# Side-chain requirements of a minibinder against a SUKH-3 immunity protein

The starting design is a 69-residue minibinder that lays two strands and a helix against its target, the SUKH-3 immunity protein of a Nocardia toxin-antitoxin system. All structures and binding outcomes described here are computed predictions, and none comes from an experiment.

Target sequence: MERDQQDPRWLAWVERMDEELAKFLSETVSDMPENPWTAEGLRRAEQAALERFPESGYEDRPENRELVDQFARFLGEVFRRNFEGEWYNVPEYDDENRSRGFGPVIQEGYNPMYLDVIPLLGTAIVRRTGEEWTTIFGYSQQDYAKWVEHGRPPLEEWVNRDIDD

Starting binder sequence: DDIFILEFILDKGGKIFPAYIEVDKDEGEATAYVKAPDGNEIFSMTDDTDDDDPESIYKLIKRILKALR

Backbone model:
Amino acid sequence: MERDQQDPRWLAWVERMDEELAKFLSETVSDMPENPWTAEGLRRAEQAALERFPESGYEDRPENRELVDQFARFLGEVFRRNFEGEWYNVPEYDDENRSRGFGPVIQEGYNPMYLDVIPLLGTAIVRRTGEEWTTIFGYSQQDYAKWVEHGRPPLEEWVNRDIDD
Amino acid sequence: DDIFILEFILDKGGKIFPAYIEVDKDEGEATAYVKAPDGNEIFSMTDDTDDDDPESIYKLIKRILKALR
Repeated sequence: MERDQQDPRWLAWVERMDEELAKFLSETVSDMPENPWTAEGLRRAEQAALERFPESGYEDRPENRELVDQFARFLGEVFRRNFEGEWYNVPEYDDENRSRGFGPVIQEGYNPMYLDVIPLLGTAIVRRTGEEWTTIFGYSQQDYAKWVEHGRPPLEEWVNRDIDD
Repeated sequence: DDIFILEFILDKGGKIFPAYIEVDKDEGEATAYVKAPDGNEIFSMTDDTDDDDPESIYKLIKRILKALR
């Protein structure tokens, strides 16, 4: 896992974050709210993904790799900015036709689950509800707020706390 | 449609477990499907949920993390 964070391909991907996000906001998606790093921004981005990927499988096409990459960056960046997250590399499981040798996820201090941005895009495309990402954002927002209120305890302590029914 | 799906990865002891939770808001239940590192499903687990309480999902995750070796 630590070697994965030093992978040159991963580091190069992270270095382009600001540039690719700027292109996403200025060229790829129209009618983005003034502050895009919000639930409203996520809703607009998910709607745009449904427009760009009209059915399951489009996100797997080689010609759509850059577009998929931009949606994944935006999705993760909203969570990173809102919930004290960081980009983390978990190399993709075997799809040799699409594998880049690295897999972007968001790691959050309160959250035992890594946010898996590529499959979340695929799920949004298949389900076509327009509300997949904002629903997750709502849960994360409540969890993050509680974690902050409790003084940002270490993850193991937070996960093992007694949870009332 | 009163179902939504969370896609995520669990890290236990350096092992990576792809997983997803299917939340059924009408029934007040969530089911997690957990895969081995090779992608094969290894188990599923269901628990009650509350739309207004994200900690109900955390109860399920806590049980999963205890079940993983």

The binder's first strand pairs with the target through a backbone hydrogen bond from I9 to target Y114, while its side chains reach target residues from M113 to Y139. On the second strand, I16 and P18 rest on target V90 and Y93. The binder's helix covers target P112, M113 and Y139, and forms salt bridges with K146 and R161. Each step alters the parent sequence, meaning the best design so far, and is compared with it.

## The strands and the start of the helix

Step 1 combines F8R and I16T. In the parent sequence, F8 lies on target M113 and I16 on target M1 and V90. The variant is inferior by the score and cannot be placed reliably on the target. Both replacements make a nonpolar contact more polar, but this step cannot separate their effects.

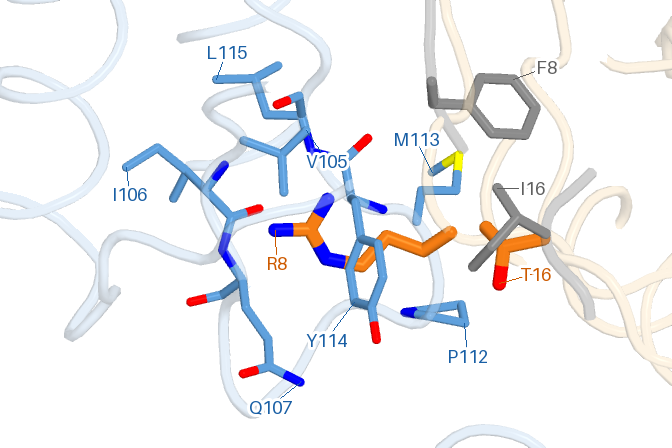
F8R and I16T overlaid on the parent pose near target M113, Y114 and L115, with old side chains gray, new ones orange and target residues blue. Throughout, dashed lines are the polar contacts of just the one model drawn; the text follows the consensus of the predictions, so the two can differ.

Step 2 introduces P37F, P54R and E55Y. The loop residue P37 only grazes target Y93. In the helix, P54 meets target Y139 and Q142, while E55 touches I163 and pairs with K146 and R161. By the score the result is far inferior, and its pose is uncertain. Removing an acid and adding a base beside positive target residues may contribute.

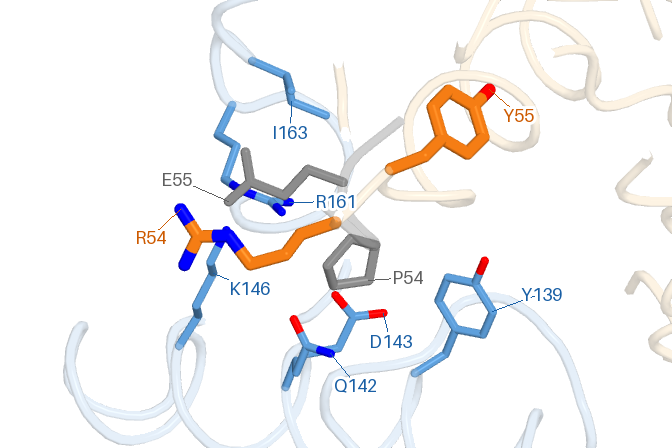
E55Y and P54R overlaid on the parent pose, beside target Y139, Q142, K146 and R161.

Step 3 makes E7F, P37E and P54A. Besides the same two prolines, it changes a first-strand glutamate that lies against target P119 and L120 and hydrogen bonds to T123. This combination is inferior by the score. No dependable pose emerges, and although phenylalanine cannot make the bond to T123, any of the replacements could be responsible.

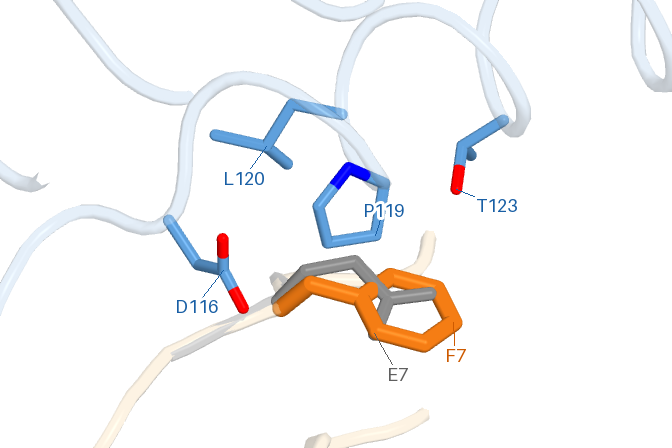
E7F among target D116, P119, L120 and T123.

In step 4, I16T alone alters the contact with target M1 and V90. The score rates it inferior, and the binder's placement is again doubtful. Threonine keeps the branched shape of isoleucine but is smaller and carries a hydroxyl, which suggests that this patch prefers a fuller hydrocarbon surface.

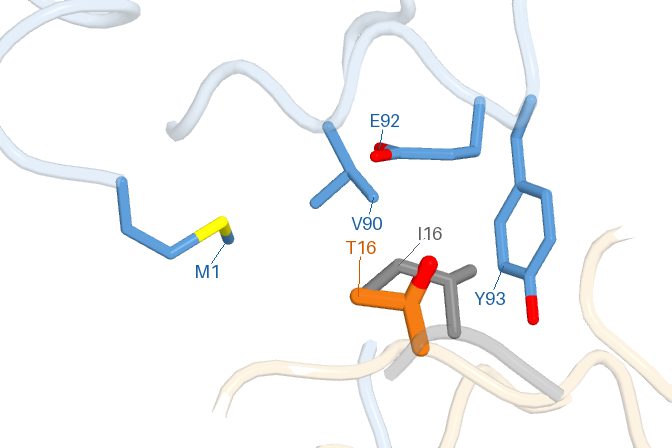
I16T near target M1, V90 and Y93.

## The first strand and the surface around target M113

Step 5 applies L6F to a first-strand leucine that touches target I136. The variant proves inferior by the score. The ring reaches target T135 and Y139 as well as I136, but binder E55 loses target R161 and I163, and binder I61 loses P112. A bulky side chain here may gain local contact at the expense of the helix's seating.

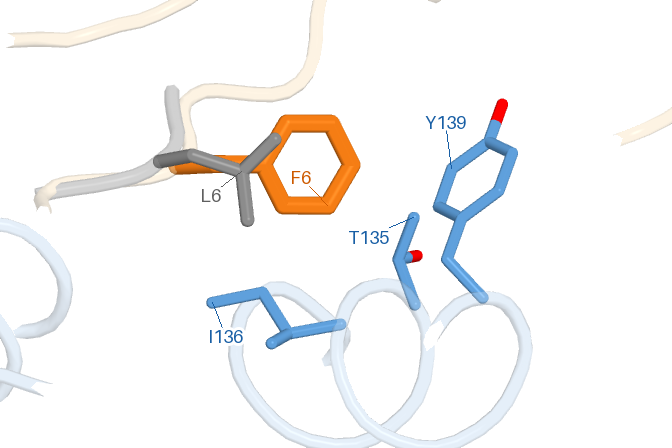
L6F against target T135, I136 and Y139.

Step 6 pairs F8Y, on target M113, with F17D, at a second-strand position without lasting target contact. The outcome is far inferior by the score, with no trustworthy pose. The added hydroxyl may be poorly accommodated, or aspartate, which seldom favors strands, may disturb the binder's own fold.

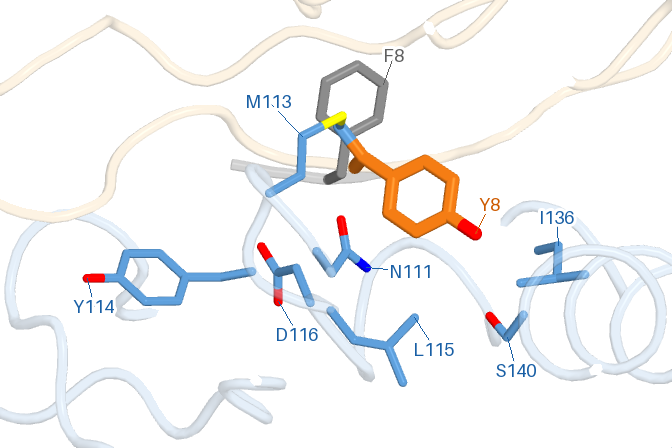
F8Y near target M113, L115 and I136.

Step 7 tests I61T, where the helix rests on target P112 and M113. This single replacement is far inferior by the score and leaves the complex unresolved. Proline and methionine side chains offer a hydroxyl little, so the likely cost is the loss of a snug hydrophobic contact.

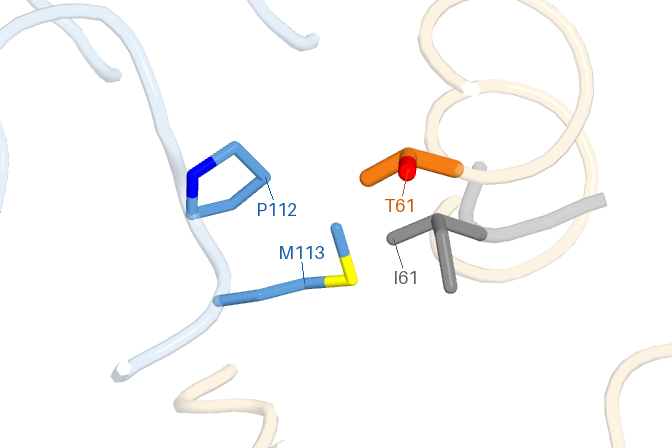
I61T opposite target P112 and M113.

In step 8, E7K reverses the charge of the residue beside target P119, L120 and T123. It is inferior by the score. The lysine keeps P119 and forms a salt bridge with target D116, but gives up L120 and T123. The pose shifts, with binder D1 and I3 losing their bonds to target R127 and binder F4 leaving T135. The new salt bridge apparently does not repay this displacement.

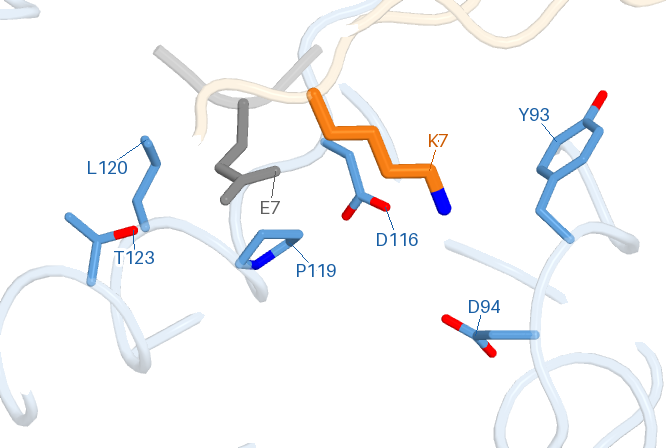
E7K with target D116, P119, L120 and T123.

Step 9 joins F4H with L6I. The parent's F4 lies on target T135 and Y139, and its L6 on I136. The pair is superior by the score, and both enter the parent sequence. H4 hydrogen bonds to target E132 and retains T135, while I6 covers I136 and Y139. Binder E7 gains a backbone bond with target D116, F8 reaches target L115 and V23 reaches Y139, although I5 loses target R127 and D11 loses Y114. Histidine offers the nearby acid a polar partner and isoleucine suits a strand, so either may help to extend the pairing.

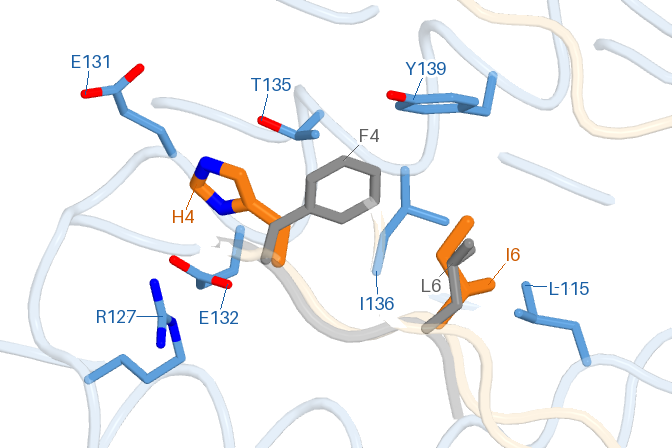
F4H and L6I alongside target E132, T135, I136 and Y139.

Step 10 places arginine at two aromatic positions, through F8R and Y58R. F8 now contacts target M113, Y114 and L115, while Y58 in the helix leans on target W158 and hydrogen bonds to its backbone. The score finds the variant far inferior. With no reliable pose, the contacts cannot apportion the damage.

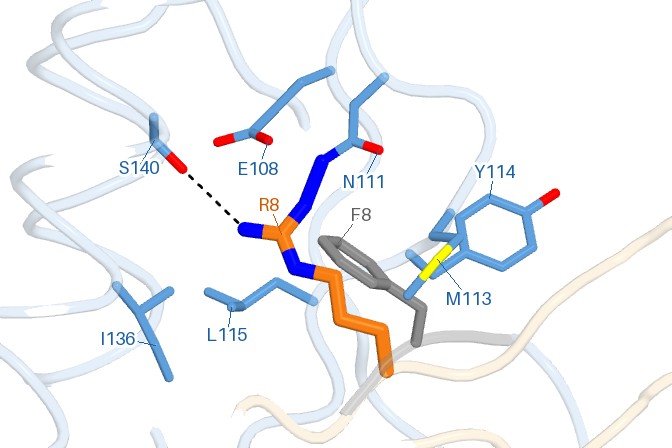
F8R near target M113, Y114, L115 and I136.

Step 11 takes F8R by itself, at the same contact with target M113 to L115. It too is far inferior by the score, and its placement is uncertain. This replacement is therefore sufficient for a large loss, probably because it puts a charge where the ring covered nonpolar side chains.

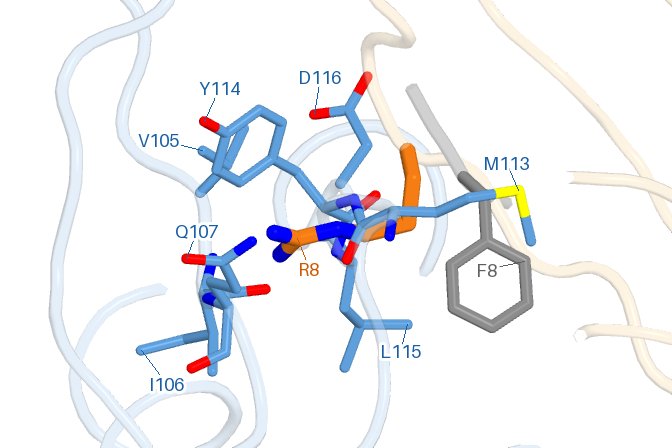
F8R overlaid on the parent pose, beside target M113, Y114 and L115.

Step 12 brings together D1S, E7H and D11I. D1 only brushes target R127, E7 engages D116, P119, L120 and T123, and D11 touches target M1. The result is superior by the score, and all three are carried forward. S1 has no persistent contact at this stage, H7 reproduces the glutamate's interactions, and I11 spreads over target M1, V90 and Y114. That added hydrophobic contact is a plausible source of the gain, though no variant isolates it.

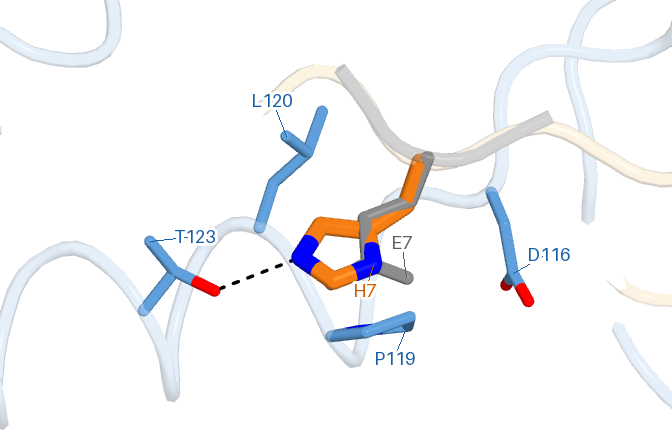
E7H facing target D116, P119, L120 and T123.

## The helix and the strand positions along the target's loops

Step 13 examines Y58R alone. The tyrosine lies on target W158 and bonds to its backbone, while its own backbone bonds to target D143. The variant is about level by the score and is not retained. Arginine preserves the interactions with W158, adds a bond to the backbone of target R161 and touches I163. Its long side chain seems able to substitute for the ring, which points to F8R as the main liability in step 10.

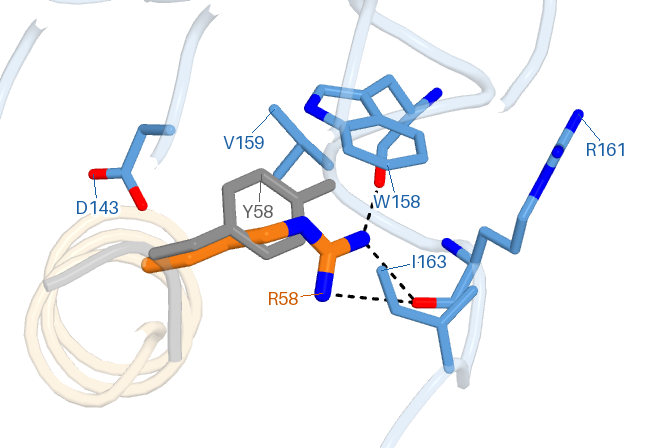
Y58R among target D143, W158, R161 and I163.

In step 14, D53E lengthens a helix residue that hydrogen bonds to target Q142 and forms a salt bridge with K146. Despite the conserved charge, the design is far inferior by the score. E53 finds no stable partner, binder E55 loses its packing against target Y139 and Q142, and binder I57 loses a backbone bond to D143. The start of the helix may depend on the shorter reach of aspartate.

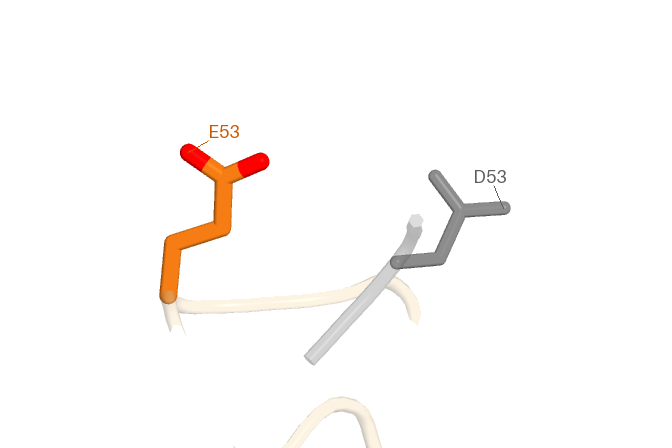
D53E with the earlier binder overlaid on the new pose, and no target residue near enough to draw.

Step 15 makes I9T in the first strand, where isoleucine touches target V90 and D116 and pairs with the backbone of Y114. The score is essentially unchanged, so the parent sequence keeps I9. Threonine maintains the pairing and exchanges the packing for a hydrogen bond to D116, while binder E55 loses a backbone bond to target Q142. The gain and losses may roughly cancel.

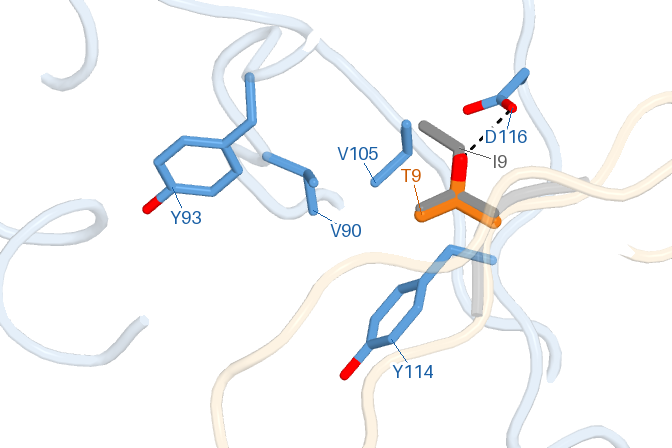
I9T beside target V90, Y114 and D116.

Step 16 introduces A19T at a second-strand alanine with no sustained target contact. By the score this variant is superior, and it becomes the parent sequence. T19 reaches target M113, although binder I5 leaves T123, and binder D53 and E55 lose hydrogen bonds to Q142. The larger, strand-favoring side chain probably helps to enclose the methionine.

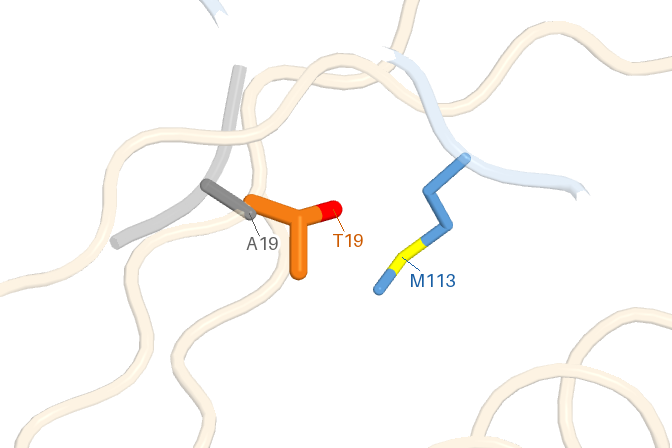
A19T next to target M113.

Step 17 applies P54A to a helix proline that now only skims target Y139. The replacement is superior by the score and is kept. A54 settles against target Y139 and Q142, binder D53 packs and hydrogen bonds with Y139, and binder D52 takes over its salt bridge to K146. Meanwhile binder E55 leaves Y139 and S56 loses a bond to target D143. Removing the proline ring may let this turn fit more closely. The same replacement was part of the inferior step 3, but with other changes and a different parent.

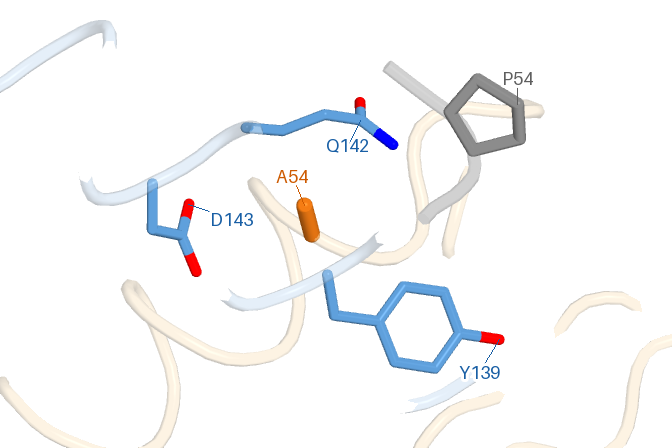
P54A near target Y139, Q142 and D143, with the earlier binder overlaid on the new pose.

## The interface as a whole

The best design carries D1S, F4H, L6I, E7H, D11I, A19T and P54A. It is far superior to the starting design by the score, and its interface is predicted with confidence.

Final binder sequence: SDIHIIHFILIKGGKIFPTYIEVDKDEGEATAYVKAPDGNEIFSMTDDTDDDDAESIYKLIKRILKALR

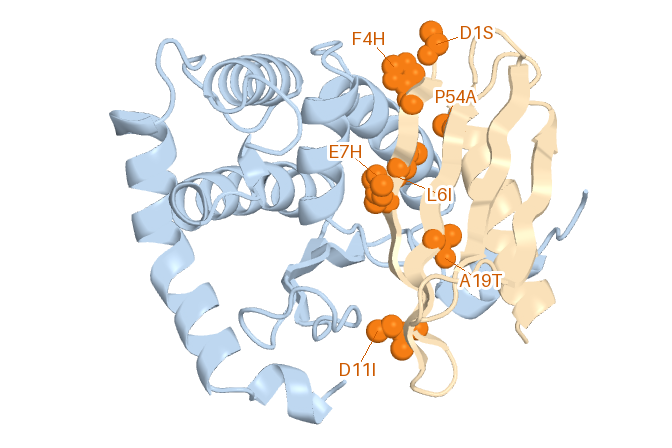
The final complex, with the target pale blue, the binder pale orange and side chains that differ from the start as orange spheres.

The predictions favor a binder strand paired with the backbone of target Y114 and D116, together with a largely nonpolar enclosure around target P112 and M113. Binder F8 and I61 appear central to that enclosure, joined by L10, T19, I64 and L65. Near target V90, they favor hydrophobic side chains at binder position 16 and possibly 11. Hydrogen-bonding residues at positions 4 and 7, facing target E132 and T123, and an aliphatic residue at 6 also suit the model, although these were accepted only in combinations. Beside target Y139, Q142 and K146, the preference is for aspartate at binder position 53 and alanine at 54.

Position 9 tolerates threonine and position 58 arginine, without evident benefit. For predicted binding, the changes to avoid are arginine at 8, threonine at 16 or 61, phenylalanine at 6, lysine at 7 and the longer acid at 53.